The target was a pyridoxamine 5'-phosphate oxidase family protein from Micrococcaceae.

Target sequence: MSVEITDHMAKVLDEQLAFIATSSSDGAPNIGPKGSIGVLDDTALIYDETTGGQTLDNIQEGSQIVIAVVDRQWKNGYRFTGRAEILDAGDIFDQRVAARKARGKTPQICSVLIHLDDISTFRPV

Starting nanobody, numbered sequentially: EVQLVESGGGLVQAGESLRLSCAASGSTFGIYAMGWYRQPPGKQREGVAAIKSSGKTRYAESVKGRFAISKANAKNTVYLQMNSLRPEDTAVYYCKVTQAGINYWGQGTQVTVSS

Folding the sequences together gives this model.
């Protein structure tokens, strides 16, 4: 099934705190917030790993990624499910290094590109 | 990094037209989307029009049929043709470019429509 990130999804991602869920190879769940997750294109999201940690460890072990975000009005929420690609070189990585440098920040360890497999909505029951 | 140069704003009377332009320069490979937002006096910034690298366009309902967005691919430039302007179109207009999951914003250009 093809997925497409809509303008409303992009707006919610830009304005709201998103949470990323992963699991270890042993199945231990992990969830953490990410302050900004960017829309790379219609089918992919991207964020930066700056210090590493359990999320990056789980991704390196092959974890699926689930991202959840809810708007502040509690009207809409989205769940994005996908597979990670770690970028530590190339045009996309370099462009994000340059953007961080422009804000006075050191290069990220890697950028994580998330190839979306599914997008669903959160609805009150 | 992408640099943006906006132009075309000004003071016009209701019913007249203006054309805004926004040129992207610098490291422009992989620009995914370009578009326009506006901030009316005392209000929050709102989307006006956008064009994706595919050529797909989107418009705010309040400007459909009056505004047209287009791009010149060889120049990495997006244009907003604003026809039949109304006083409520008065705002600071901002160019927005999306590249590698990063939003870049112009400094804004004032559009003032007098009755």
């Amino acid at each position: 099934m093809s997925v497409e990130i809509t303008d409303h999804m992009a707006k919610v991602l830009d304005e709201q705190l998103a949470f990323i869920a992963t699991s270890s190879s042993d199945g231990a769940p992990n969830i953490g917030p990410k302050g900004s997750i960017g829309v790379l294109d219609d089918t992919a999201l991207i964020y930066d790993e700056t210090t590493g940690g359990q999320t990056l460890d789980n991704i390196q072990e092959g974890s699926q990624i689930v991202i959840a975000v809810v708007d502040r009005q509690w009207k809409n929420g989205y769940r994005f499910t996908g597979r990670a690609e770690i970028l530590d070189a190339g045009d996309i990585f370099d462009q994000r290094v340059a953007a961080r440098k422009a804000r006075g920040k050191t290069p990220q360890i890697c950028s994580v590109l998330i190839h979306l497999d599914d997008i669903s909505t959160f609805r009150p029951v | 990094e992408v640099q943006l140069v906006e132009s075309g704003g000004g003071l016009v009377q209701a019913g007249e037209s203006l054309r805004l332009s926004c040129a992207a320069s610098g490291s422009t490979f992989g620009i995914y989307a370009m578009g326009w937002y506006r901030q009316p006096p005392g209000k929050q910034r709102e989307g006006v029009a956008a064009i994706k690298s595919s050529g797909k366009t989107r418009y705010a309902e309040s400007v459909k049929g009056r505004f047209a967005i287009s791009k010149a691919n060889a120049k990495n430039t997006v244009y907003l043709q604003m026809n039949s302007l109304r006083p409520e179109d008065t705002a600071v207009y901002y160019c927005k470019v999306t590249q590698a999951g990063i939003n870049y914003w112009g400094q804004g250009t004032q559009v003032t429509v007098s009755s």

All structures were models of the target–binder complex, and all binding outcomes were predicted from them rather than measured.

The first variant, p.Ala100Leu, enlarged a CDR3 residue that lay against target Gln95 and formed a backbone hydrogen bond to target Arg96. Predicted affinity was essentially unchanged, and the starting design remained the parent. Leucine kept both contacts and reached target Leu40 and Ile92, but shifts in neighboring contacts may have offset the added packing.

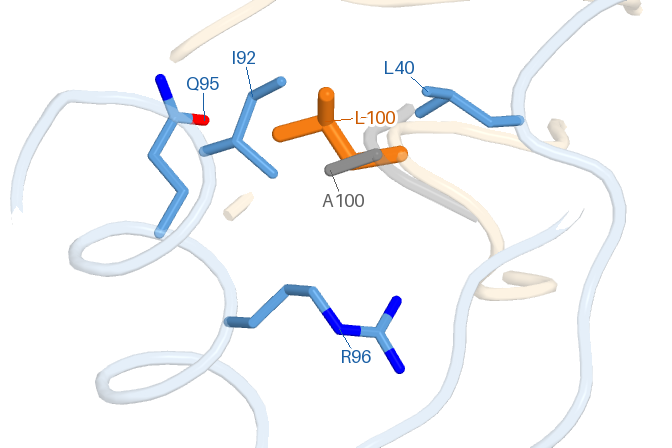
Mutation p.Ala100Leu, with the old side chain gray, the new one orange, and target Leu40, Ile92, Gln95 and Arg96 blue. In every panel, a dashed line is a polar contact in that particular model; the discussion ignores those that don't recur across predictions.

In CDR3, p.Gly101Phe and p.Asn103Tyr replaced a glycine that grazed target Gly38, Val39, Leu40, Ile46 and Arg96, and an asparagine near target Asp14. The variant ranked far lower. No reliable binding mode emerged; the space around binder Gly101 may have been too tight for a ring, although the mutations were not separated.

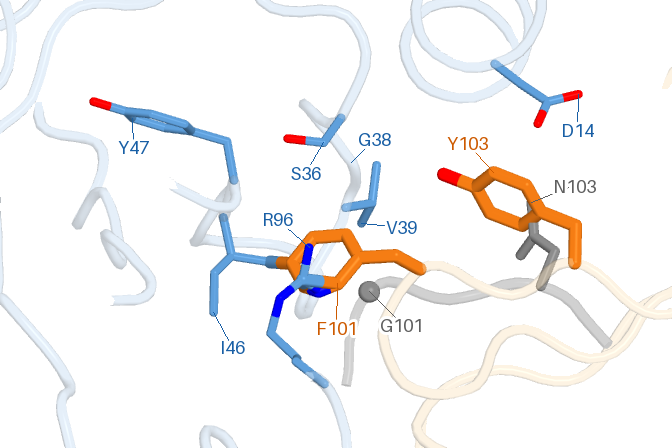
Mutations p.Gly101Phe and p.Asn103Tyr with target Asp14, Gly38, Val39, Ile46 and Arg96.

The CDR2 mutation p.Lys52Arg altered a lysine that formed a salt bridge with target Asp42. Predicted affinity rose, and this variant became the parent. Arginine retained that bridge, added others to target Glu4 and Asp7, and hydrogen-bonded to the backbone of target Ile5. Its broad guanidinium group probably spanned this acidic cluster better than the lysine amine.

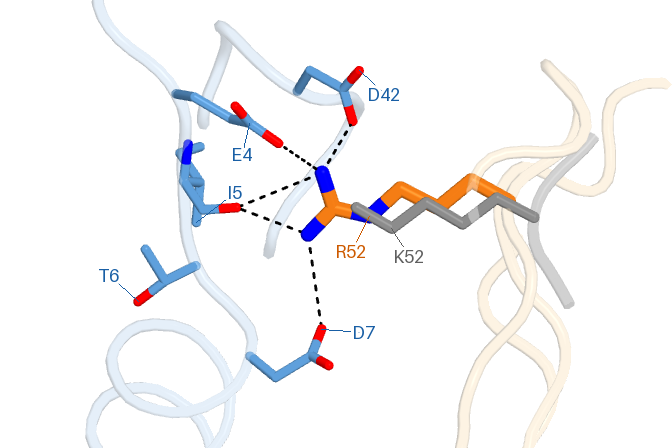
Mutation p.Lys52Arg with target Glu4, Ile5, Asp7 and Asp42.

Next, p.Ser27Asp and p.Phe29Lys were combined in CDR1. The serine had only brushed target Gln95, while the phenylalanine had rested on target Asp91 and made a backbone hydrogen bond to Gln95. The calculation favored the pair, and both were carried forward. Binder Asp27 packed against Gln95 and hydrogen-bonded to it, and binder Lys29 added a salt bridge with Asp91 to the existing contacts. Either polar pairing could have contributed.

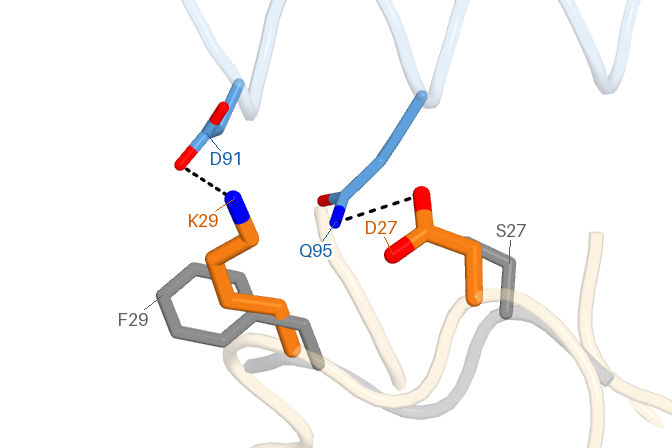
Mutations p.Ser27Asp and p.Phe29Lys with target Asp91 and Gln95.

Mutations p.Asp27Tyr and p.Arg52Lys replaced the aspartate bonded to target Gln95 and the arginine bridging target Asp7 and Asp42. Predicted affinity fell sharply. Tyrosine touched Gln95 without a hydrogen bond, and lysine bridged only Asp42. The earlier comparison at position 52 suggested that losing arginine explained at least part of the decline.

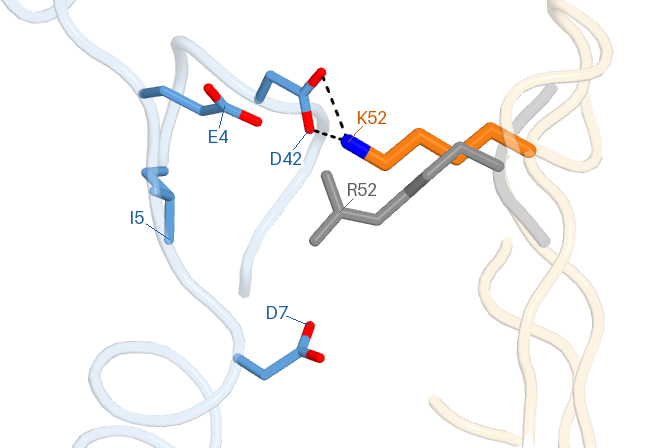
Mutation p.Arg52Lys with target Glu4, Ile5, Asp7 and Asp42.

On its own, p.Asp27Glu lengthened the side chain that packed against and hydrogen-bonded to target Gln95. This variant ranked below the parent. Glutamate made only marginal contact with Gln95, suggesting that the shorter reach of aspartate mattered and that negative charge alone was insufficient.

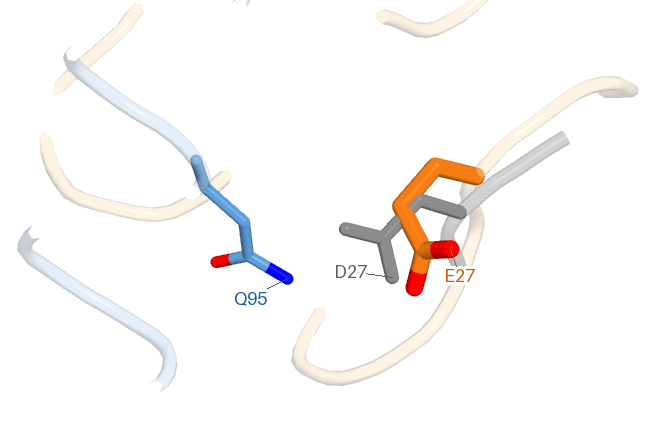
Mutation p.Asp27Glu with target Gln95.

Another variant paired p.Tyr32Ile with p.Asn103Arg. The CDR1 tyrosine had covered target Leu40, Asp41 and Asp42, hydrogen-bonding to the side chain and backbone of Asp42; the asparagine had hydrogen-bonded to target Asp14. The combination was strongly disfavored by the calculation. Isoleucine retained only the Asp41 contact, whereas arginine formed a salt bridge with Asp14. Loss of the aromatic ring and its hydrogen bonds was a plausible cause, though it was not isolated.

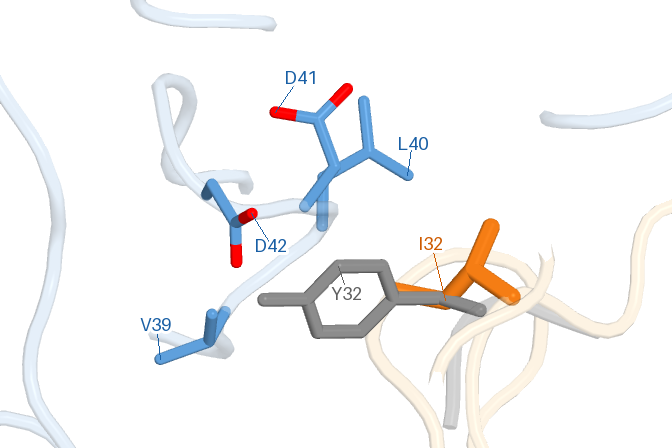
Mutation p.Tyr32Ile with target Val39, Leu40, Asp41 and Asp42.

Both p.Asp27Gly and p.Gln99Met affected residues lying against target Gln95, to which the aspartate also hydrogen-bonded. Predicted affinity decreased. Methionine preserved its packing and glycine bonded to Gln95 through its backbone, but binder Lys29 and Tyr32 lost hydrogen bonds to Gln95 and the target Asp42 backbone, respectively. Glycine may have loosened CDR1, although methionine could also have contributed.

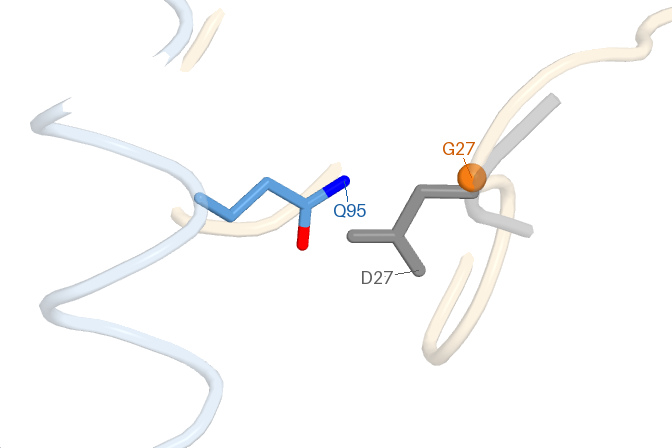
Mutation p.Asp27Gly with target Gln95.

With p.Ala100Arg, a long cation replaced the alanine that contacted target Ile92 and made a backbone hydrogen bond to target Arg96. A large drop in predicted affinity followed. The binder could not be placed with confidence, perhaps because arginine fitted poorly into a partly hydrophobic site beside another positive charge.

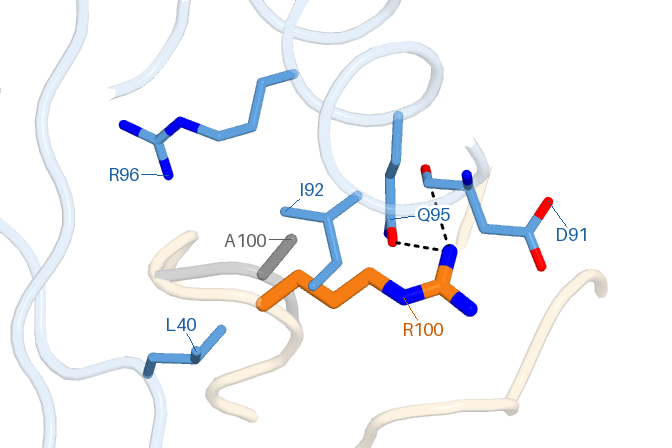
Mutation p.Ala100Arg with target Leu40, Ile92, Gln95 and Arg96.

Mutations p.Tyr32Trp and p.Arg58Ala changed the tyrosine spanning target Leu40 to Asp42 and a CDR2 arginine that bridged target Glu4 and Asp7. The variant ranked higher and became the parent. Tryptophan lay across target Val39, Asp41 and Asp42 and hydrogen-bonded to Asp42, while alanine gave up the salt bridges. Binder Arg52 regained its bond to the target Ile5 backbone, and binder Lys96 paired with target Asp14. The broader ring, less crowding of positive charges in CDR2, or both may have helped.

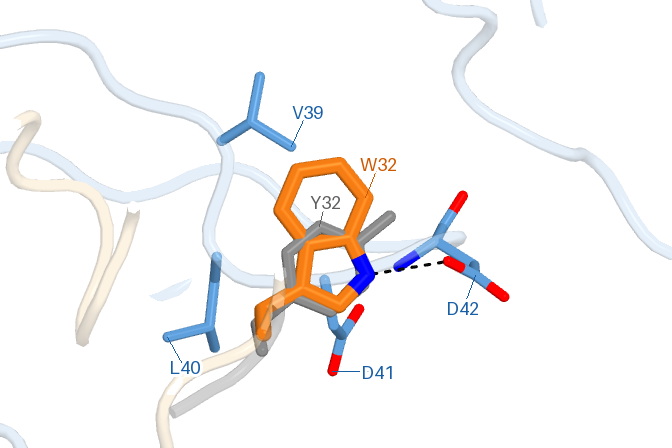
Mutation p.Tyr32Trp with target Val39, Leu40, Asp41 and Asp42.

In CDR1, p.Lys29Leu and p.Trp32Pro removed the lysine paired with target Asp91 and the ring covering target Val39, Asp41 and Asp42. Predicted affinity decreased steeply. No dependable complex was obtained. Leucine could not supply a salt bridge and proline might have distorted the loop, but their separate effects were unknown.

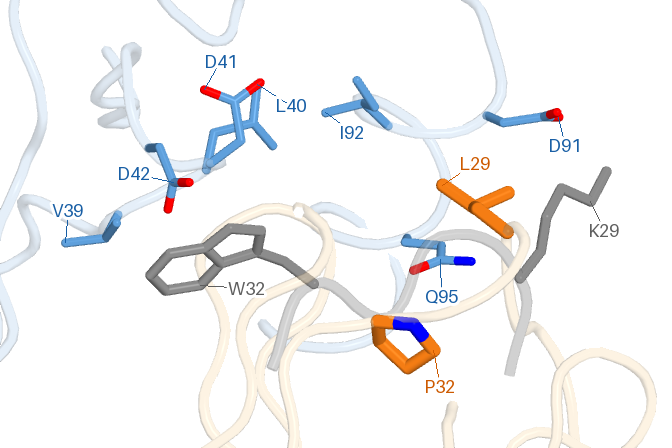
Mutations p.Lys29Leu and p.Trp32Pro with target Val39, Asp41, Asp42 and Asp91.

The CDR3 mutation p.Thr98Leu enlarged a residue that scarcely reached target Val39. The calculation disfavored it. Leucine packed against Val39, but binder Trp32 lost its hydrogen bond to target Asp42, binder Lys96 its bridge to target Asp14, and binder Asp27 its packing against target Gln95. The added bulk probably displaced these contacts.

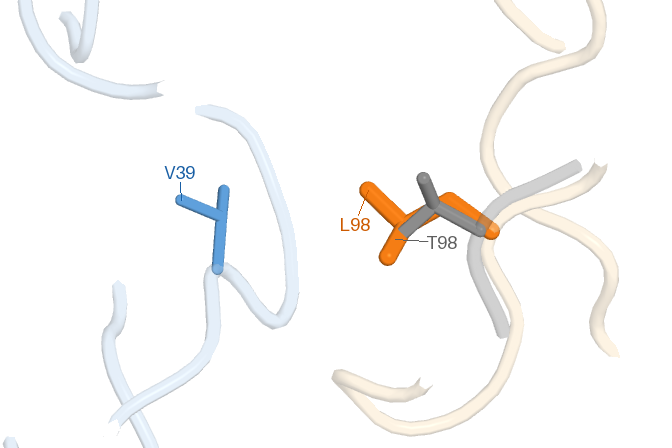
Mutation p.Thr98Leu with target Val39.

Mutations p.Ala33Arg and p.Ala58Ser replaced a CDR1 alanine with no persistent target contact and a CDR2 alanine at the edge of target Asp7. Predicted affinity increased, and both entered the parent. Arginine formed a salt bridge with Asp7 and serine hydrogen-bonded to it, so fuller engagement of this carboxylate was the likely benefit.

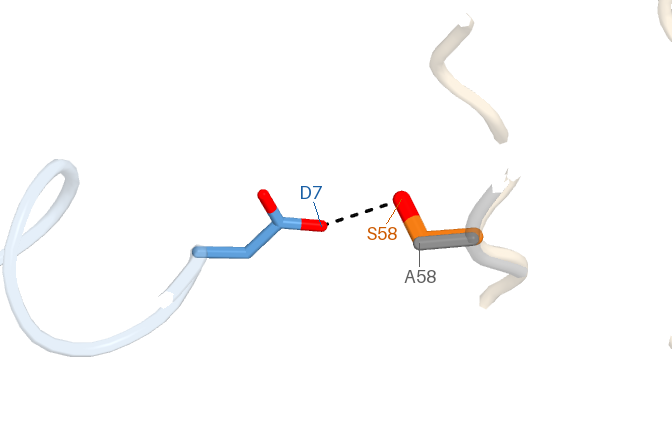
Mutation p.Ala58Ser with target Asp7.

The pair p.Arg52Glu and p.Ala100Leu altered the arginine bridging target Glu4, Asp7 and Asp42 and the alanine contacting target Ile92 and Arg96. This variant ranked far below the parent. Glutamate put a negative charge beside Asp7 and Asp42, leucine contacted target Leu40 and Gln95, and CDR1 lost its hydrogen bonds to Gln95. Because p.Ala100Leu had been neutral in the starting design, charge repulsion was the likelier cause.

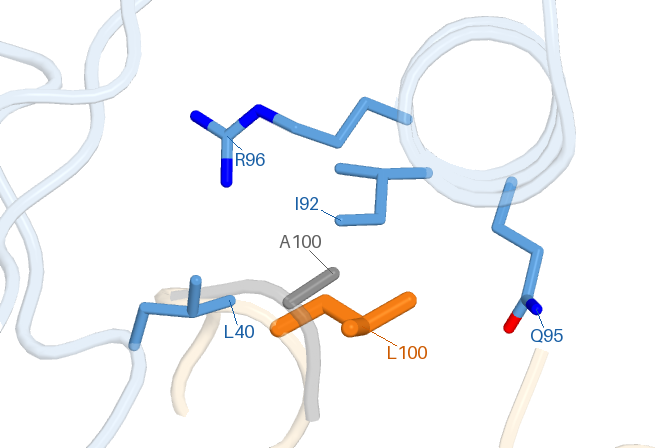
Mutation p.Ala100Leu with target Leu40, Ile92, Gln95 and Arg96.

Mutations p.Gly101Gln and p.Ile102Glu changed the glycine skimming the target strand at Gly38 to Leu40 and an isoleucine resting on target Arg96 and Ala99. Predicted affinity fell markedly. Glutamine nevertheless hydrogen-bonded to the backbone of target Ser36 and Ile37, and glutamate bridged target Arg96 and Arg103. These gains did not explain the result; the cost of burying polar groups and the loss of contacts with target Asp14 and Ile92 may have outweighed them.

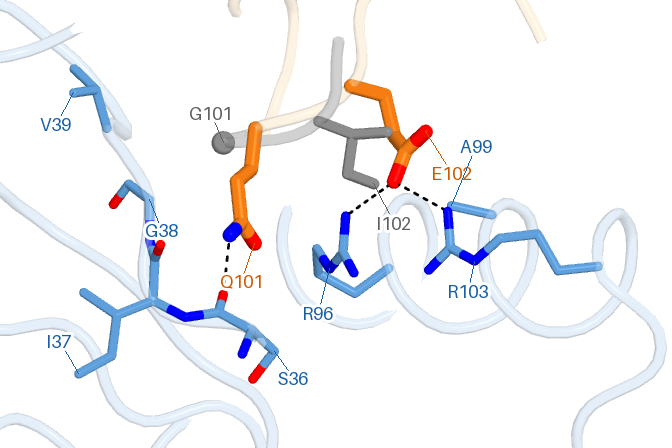
Mutations p.Gly101Gln and p.Ile102Glu with target Ser36, Ile37, Arg96 and Arg103.

Mutations p.Arg33Trp and p.Ala100Gly replaced the arginine paired with target Asp7 and the alanine touching target Ile92. The variant ranked lower. Tryptophan offered Asp7 a hydrogen bond in place of the salt bridge, and glycine kept the backbone bond to target Arg96 but lost the Ile92 contact. Either loss could have been responsible.

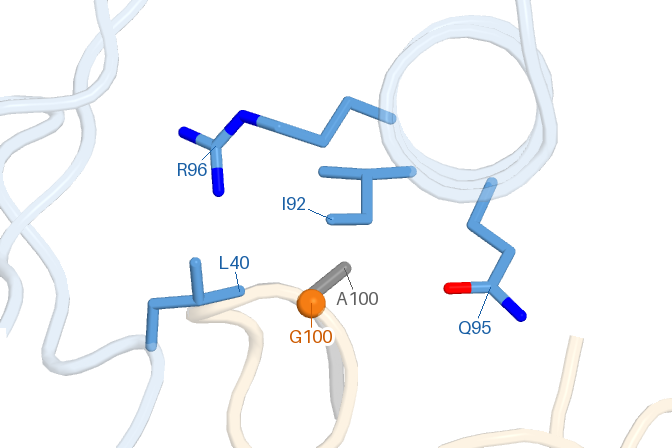
Mutation p.Ala100Gly with target Leu40, Ile92, Gln95 and Arg96.

The best design carried p.Ser27Asp, p.Phe29Lys, p.Tyr32Trp, p.Ala33Arg, p.Lys52Arg and p.Arg58Ser. It ranked far above the starting nanobody, and its interface was predicted with confidence.

Final sequence: EVQLVESGGGLVQAGESLRLSCAASGDTKGIWRMGWYRQPPGKQREGVAAIRSSGKTSYAESVKGRFAISKANAKNTVYLQMNSLRPEDTAVYYCKVTQAGINYWGQGTQVTVSS

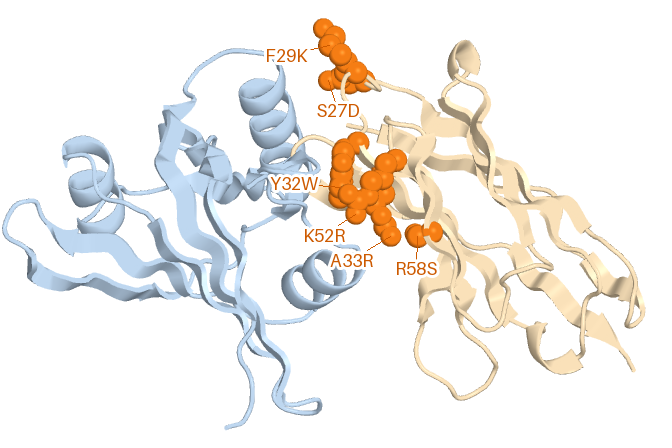
The final complex, with the target pale blue, the binder pale orange and side chains differing from the start shown as orange spheres.

Overall, the predictions favored a binder that met the target's acidic Glu4, Asp7 and Asp42 with Arg33, Arg52, Lys56 and a small hydrogen-bond donor at position 58. They also favored a large aromatic donor at position 32 over target Val39 to Asp42, aspartate at 27 against target Gln95, and lysine at 29 beside target Asp91. Of these preferences, only those at positions 27 and 52 were isolated by single mutations.

In CDR3, the calculation favored keeping the compact Thr98, Ala100 and Gly101 and the hydrophobic Ile102, with binder Lys96 and Asn103 engaging target Asp14; leucine was tolerated at 100. The changes to avoid, by these predictions, were glutamate at 27, leucine at 98 and arginine at 100, along with, on the evidence of paired mutations, an acid at 52, loss of the ring at 32 and bulk at 101.